The target was the 8-oxo-dGTP pyrophosphatase MutT, a NUDIX family protein from Chloroflexota.

Target sequence: MNSVGQKFIRHFTATGFVVNNNSLLLHWHSKVKAWLPPGGHIERNEDPTEALLREVLEETGLVVEILQSEHNLGFEYPKQIPPPFTILIEDINDNEIGEHQHIDMIYFCTPTRHKDVFTDLNPGWLWVKKEDLDKGLPLKNHKGDLDIPPEDVLILASHAFKAVNLIG

Starting nanobody: EVQLVESGGGLVQAGGSLRLFCAASGFTLGNSLAAWLRQAPGKRREWVALINGETYKKYADSVKDRFTISRDNAKNTVSLQMNSLKPEDTAIYFCARLDPGTRWLWGQGTQVTVSS

Modelled complex:
Amino acid sequence: MNSVGQKFIRHFTATGFVVNNNSLLLHWHSKVKAWLPPGGHIERNEDPTEALLREVLEETGLVVEILQSEHNLGFEYPKQIPPPFTILIEDINDNEIGEHQHIDMIYFCTPTRHKDVFTDLNPGWLWVKKEDLDKGLPLKNHKGDLDIPPEDVLILASHAFKAVNLIG
Amino acid sequence: EVQLVESGGGLVQAGGSLRLFCAASGFTLGNSLAAWLRQAPGKRREWVALINGETYKKYADSVKDRFTISRDNAKNTVSLQMNSLKPEDTAIYFCARLDPGTRWLWGQGTQVTVSS
């Protein structure tokens, strides 16, 4: 709702926290001016898991898998997809649409283990060590500027590392 | 029973063209997310192209404007048209398809060799 209780335009998005070797995958988003994980809009006729895995692949070049959910109920029909770890409502203002909101579905992921399919990252993506995130150490972008990832990213990263470690 | 099979690989001279096909058996590809990746000798597998739905297409910078991914739902295939081939394009090319919400299904790969 906007400041007078009117409903914003809302878009569904998916965001992937990709964890590997005790590190999180981030890039410097030049428009937002922040260290962010991969993600983007859920397209028409796409389910959230399709959108997530597509966005990670096209942005980062990685083939990833979503962490197994404790909510797998063993359906043969209808087909079950993994639920997100959480869903966030984010206020967005961009040049094309103006003020609107993203309903962002958060997934935790790891690189695929199939036949050593660990792809090369696209330029601009960085594996950031858990220790550096925990210490709040600034990350250096391509222009030499230092910045710390947003607090919501840091909170979700902590949960992503826990989730991967519990699975083993 | 469920599998992807790549075809259309071979030896080609630099500057030439090839068309790869990825055929699904035991299931319908439909409008699912599908991708091509490649692996050169001694290197890790690298993403090349993806198609989602009928018209959403994206390419790696190294192949943009030279390669075209396409879908033919009547033939249950995804294809990769490769033009202006370079020796650097020499690799095993793999087709991959995302099973809804779960796992990637991979083909066995097809060899493409571009001679200088």

All structures and changes in binding described here were predicted by computation, and none was confirmed by measurement.

The first candidate, Y56N in the binder's CDR2 (numbering is sequential along each chain), ranked far lower than the starting design. Y56 had lain against target helix residues R54 and E58 and hydrogen bonded to both. With asparagine, the complex could not be modelled reliably, perhaps because a short amide lacks tyrosine's reach and broad surface. The starting design remained the incumbent, the best so far.

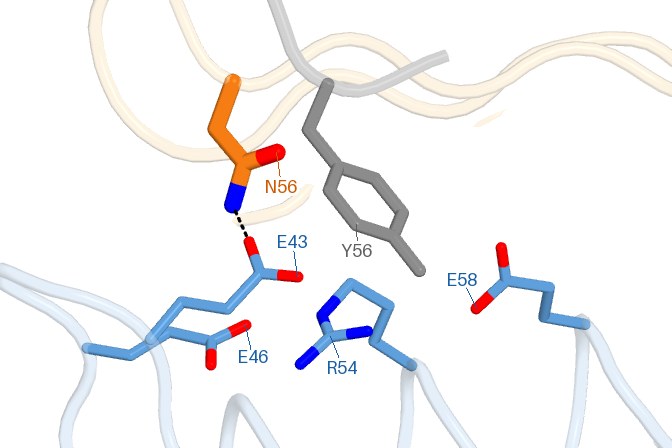
Y56N is shown with the old side chain in gray, the new one in orange, and target E43, E46, R54 and E58 in blue. Throughout, dashed lines are the polar contacts of just the one model drawn; the text goes by what most predictions agree on, which may be fewer bonds.

With Y56D, computed binding went down sharply. No dependable pose emerged to replace the tyrosine's hold on target R54 and E58. Aspartate could in principle pair with the arginine, but it is short and would bring negative charge toward the glutamate.

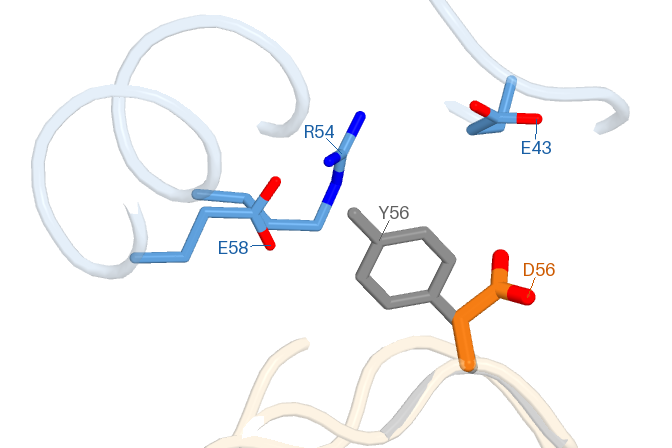
The Y56D variant is laid onto the earlier pose, beside target E43, R54 and E58.

The CDR1 substitution S32L had a negative predicted effect and was not kept. Serine had only grazed target E50, and leucine did the same, so the contacts did not explain the drop.

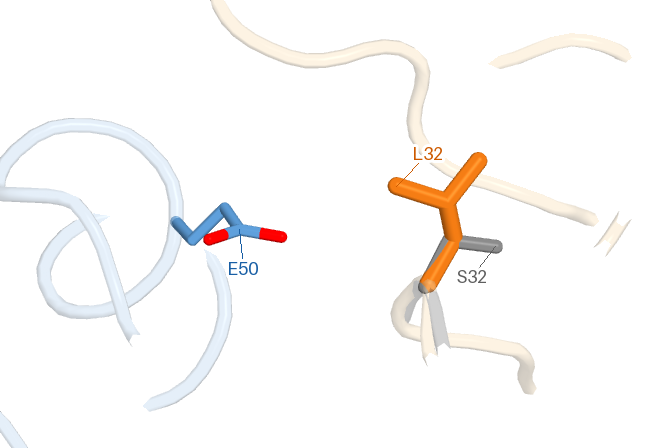
S32L is shown near target E50.

L50F, in CDR2, was far inferior by the score. Leucine had nestled against target R54, L57 and E58, where the hydrocarbon stems of the charged residues could extend the nonpolar surface of L57. The phenylalanine candidate could not be placed with confidence, suggesting that this spot had little room for a rigid ring.

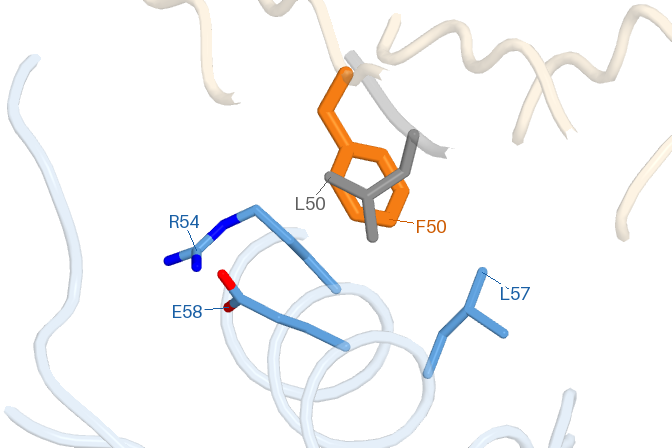
L50F is shown with target R54, L57 and E58.

G101T, in CDR3, sent computed binding up sharply and became the incumbent. Neither glycine nor threonine kept a steady contact with the target, although binder L33 gained packing against target L53. Threonine restricts the backbone more than glycine and may have steadied the loop, but direct contacts did not account for the gain.

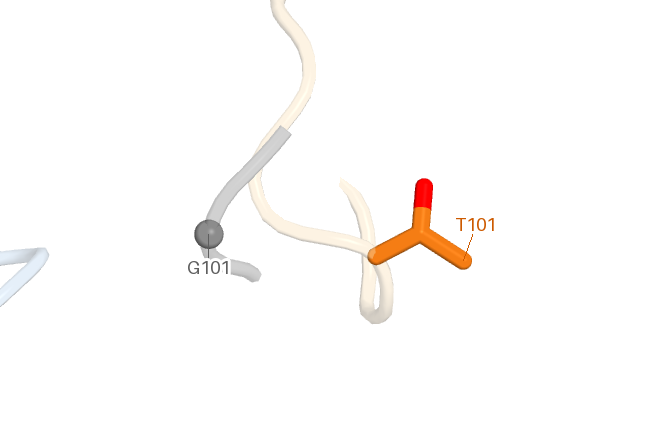
G101T is shown with the old binder laid onto the new pose and no target residue close enough to draw.

L33Q/W104I ranked far lower than the G101T incumbent. In CDR1, L33 had rested on target L53 and R54, whereas glutamine lay against target E50 and hydrogen bonded to its backbone. In CDR3, isoleucine kept W104's contact with target V63 and added E65, but lost the hydrogen bond to the target's V64 backbone. The pose shifted, parting binder L50 from target L57 and breaking framework contacts with target F118 and D120. New contacts elsewhere apparently did not compensate, and neither substitution could be blamed alone.

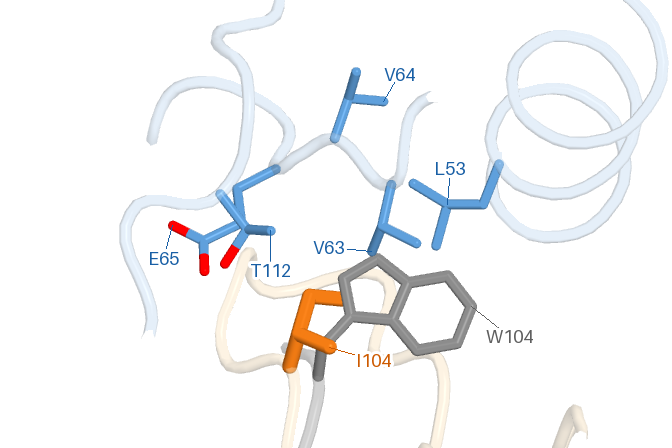
W104I is shown with target L53, V63, V64, E65 and T112.

The predicted effect of the CDR2 pair N52Y/K58H was strongly negative. Binder N52 had hydrogen bonded to target E46, and binder K58 had leaned on target E58. The candidate gave no trustworthy pose. Crowding by tyrosine or the loss of positive charge near an acidic surface could have contributed.

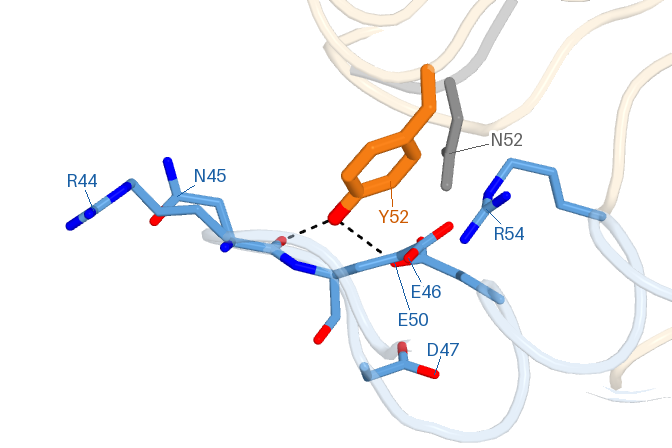
N52Y is shown among target R44, N45, E46, D47, E50 and R54.

For S32N/Y56K, computed binding went far down. S32 had scarcely reached target E50, whereas Y56 had covered target E43 and R54 and hydrogen bonded to R54 and E58. Lysine might seem suited to those glutamates, yet no reliable arrangement was found. Given the earlier single substitutions at 56, losing tyrosine was the likelier cause, though S32N was not tested separately.

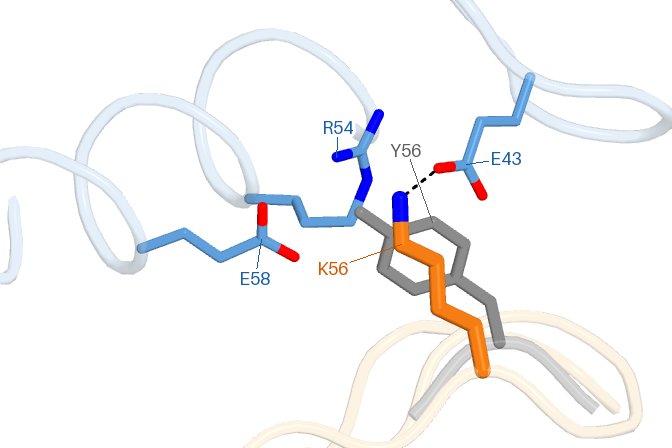
Y56K is shown beside target E43, R54 and E58.

S32G/P100G was superior by the score, and both substitutions joined G101T in the incumbent. Position 32 still only brushed target E50. In CDR3, P100 had hardly met target K79, but the glycine backbone hydrogen bonded to it. Binder L37 also gained contact with target V63, and binder T102 with target I66. Removing proline's ring may have let the loop settle closer, although the credit could not be divided between the glycines.

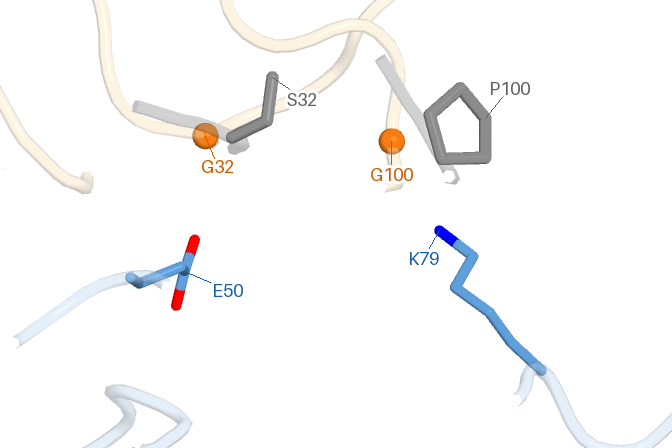
P100G and S32G are shown with target E50 and K79.

T102H/W104L ranked far below the new incumbent. T102 had fitted among target T49, L53, I66 and P82, while the larger histidine found no lasting contact. Leucine at 104 touched target V63 and T112, but its side chain could not replace tryptophan's hydrogen bond to the V64 backbone. Other CDR3 contacts appeared, including a salt bridge from binder D99 to target K79, but evidently did not offset the losses.

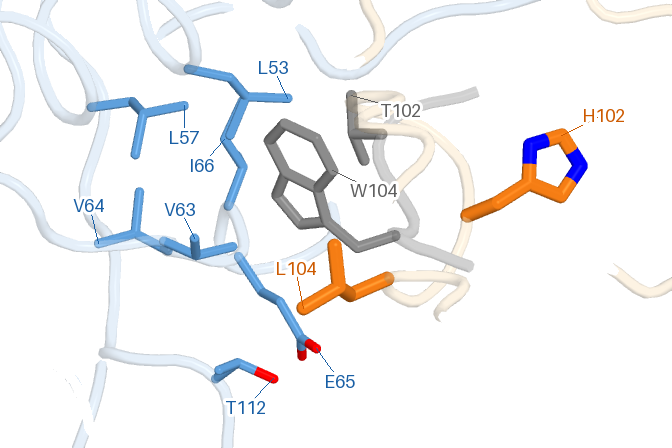
W104L and T102H are shown with target L53, L57, V63 through I66, and T112.

K58S/W104P had a positive predicted effect, and both substitutions were carried forward. Binder K58 by then barely reached target E58, whereas serine sat against it and formed a hydrogen bond. Proline gave up the bond to target V64, but packed against target V63, E65 and T112 and hydrogen bonded through its backbone to target H114. Binder D99 gained a salt bridge to target K79 as G100 lost its bond there. The candidate advanced even though binder E46 came near the like charge of target D120. Tryptophan was thus replaceable at 104 in this setting, although neither substitution was isolated.

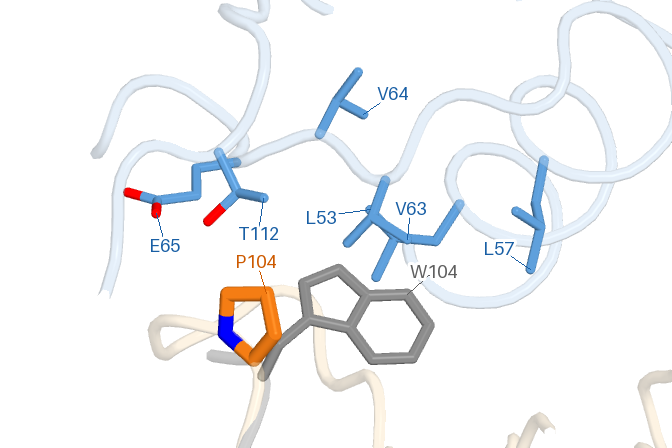
W104P is shown with target L53, L57, V63, V64, E65 and T112.

Computed binding went down with D99N/G100L, leaving the incumbent in place. Neutral asparagine exchanged the salt bridge to target K79 for packing against target E50. G100, whose backbone had come to bond with target Q68, gave way to a leucine with no steady partner. Lost charge pairing, reduced backbone freedom or both may have been responsible.

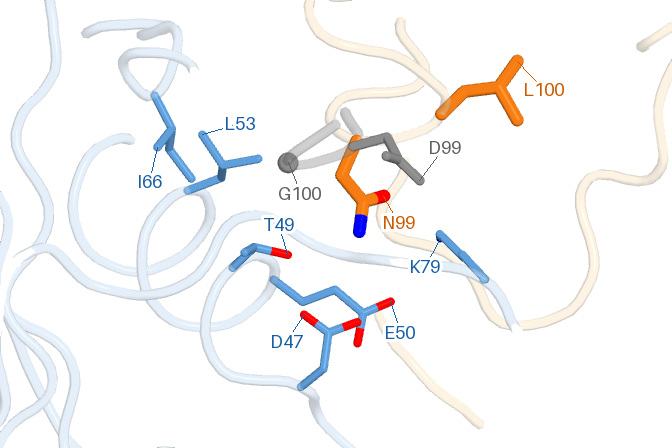
D99N and G100L are shown with target D47, T49, E50, L53, I66 and K79.

L50E/Y56F proved far inferior by the score. Both original residues had pressed on target R54 and E58, and no credible pose survived their replacement. Glutamate would put a charge beside the target's nonpolar L57 and acidic E58, while phenylalanine lacks the hydroxyl for tyrosine's hydrogen bonds. The pair could not reveal whether a ring alone would suffice at 56.

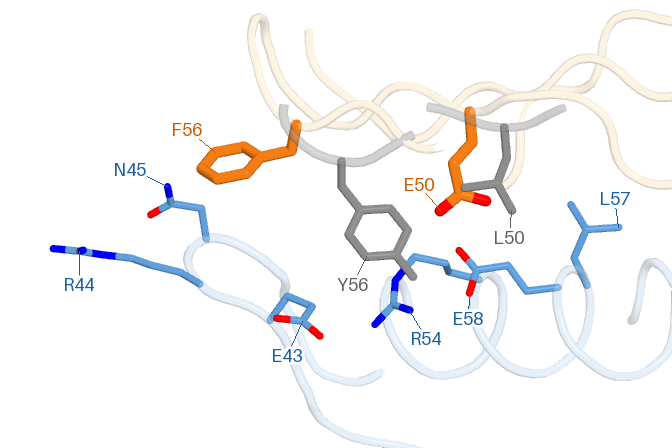
Y56F and L50E are shown with target E43, R44, N45, R54, L57 and E58.

The predicted effect of L33F/Y56D was strongly negative. Phenylalanine preserved leucine's contacts with target L53 and R54. Aspartate lost the tyrosine's contacts with target E43, R54 and E58 and merely skimmed target R44, while binder R45 lost its backbone pairing with target D120. Y56D had already fared badly alone and was the probable cause, leaving the effect of L33F unknown.

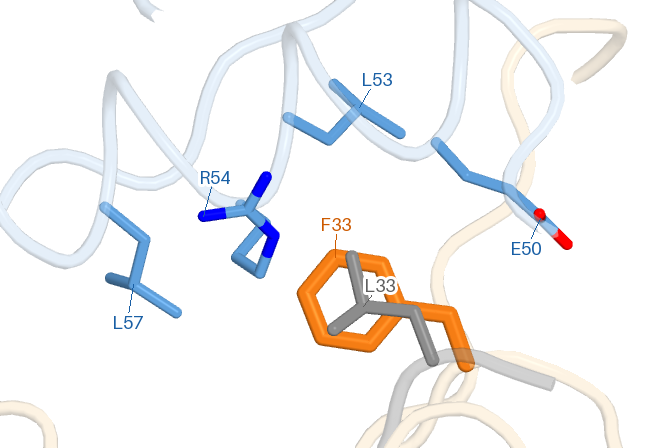
L33F is shown with target E50, L53, R54 and L57.

S58G/D99L ranked lower than the incumbent. Glycine lost serine's hydrogen bond and most of its contact with target E58, and leucine traded the salt bridge with target K79 for a glancing touch on target L53. Each substitution removed a polar interaction, so either could have contributed.

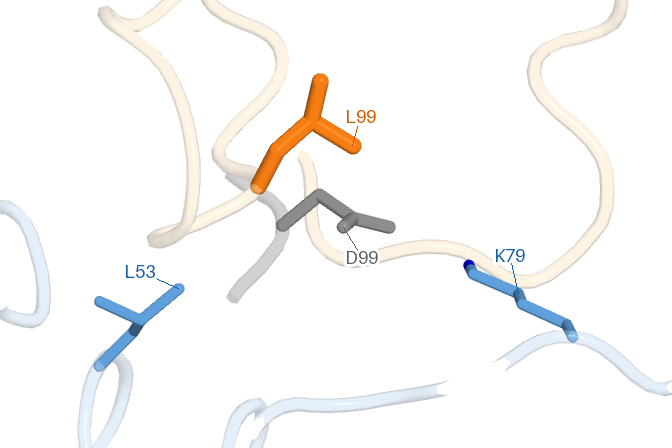
D99L is shown with target L53 and K79.

The best design overall carried S32G/K58S/P100G/G101T/W104P. It ranked far higher than the start, and its interface was predicted with confidence.

Final sequence: EVQLVESGGGLVQAGGSLRLFCAASGFTLGNGLAAWLRQAPGKRREWVALINGETYKSYADSVKDRFTISRDNAKNTVSLQMNSLKPEDTAIYFCARLDGTTRPLWGQGTQVTVSS

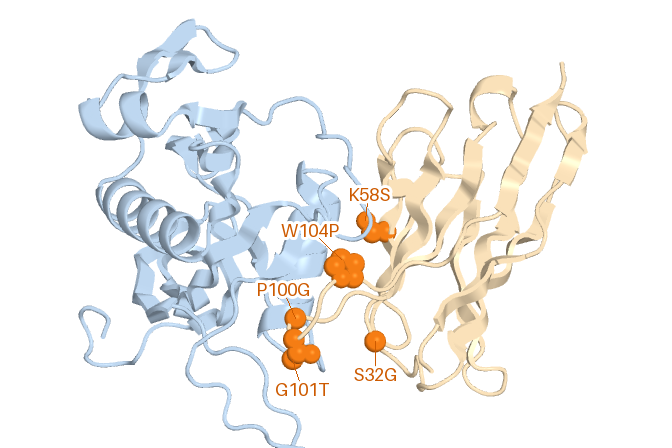
The final complex is shown with the target in pale blue, the binder in pale orange, and side chains that differ from the start as orange spheres.

The predictions favored a binder that covered the target helix around L53, R54, L57 and E58 with closely fitting nonpolar and aromatic side chains: L33, W47, L50 and Y56. The evidence was clearest for leucine at 50 and for tyrosine at 56, which supplied both packing and hydrogen bonds. Small polar residues bordered this patch, with binder N52 bonding to target E46 and binder S58 to target E58.

In CDR3, the favored combination was an acidic D99 facing target K79, glycine at 100, threonines at 101 and 102, and proline at 104 against the target's V63 region. Only T101 was tested alone, and in the final model it lay against target I81. Binder R103 formed a salt bridge with target E65, framework W106 touched target V63 and V117, and framework R44 and R45 held the target loop from V117 to D120, though none of these was varied.

The predictions disfavored short polar residues at 56, phenylalanine at 50 and leucine at 32. On the weaker evidence of paired substitutions, they also argued against charge at 50, bulk at 52 or 102, and removing the negative charge at 99.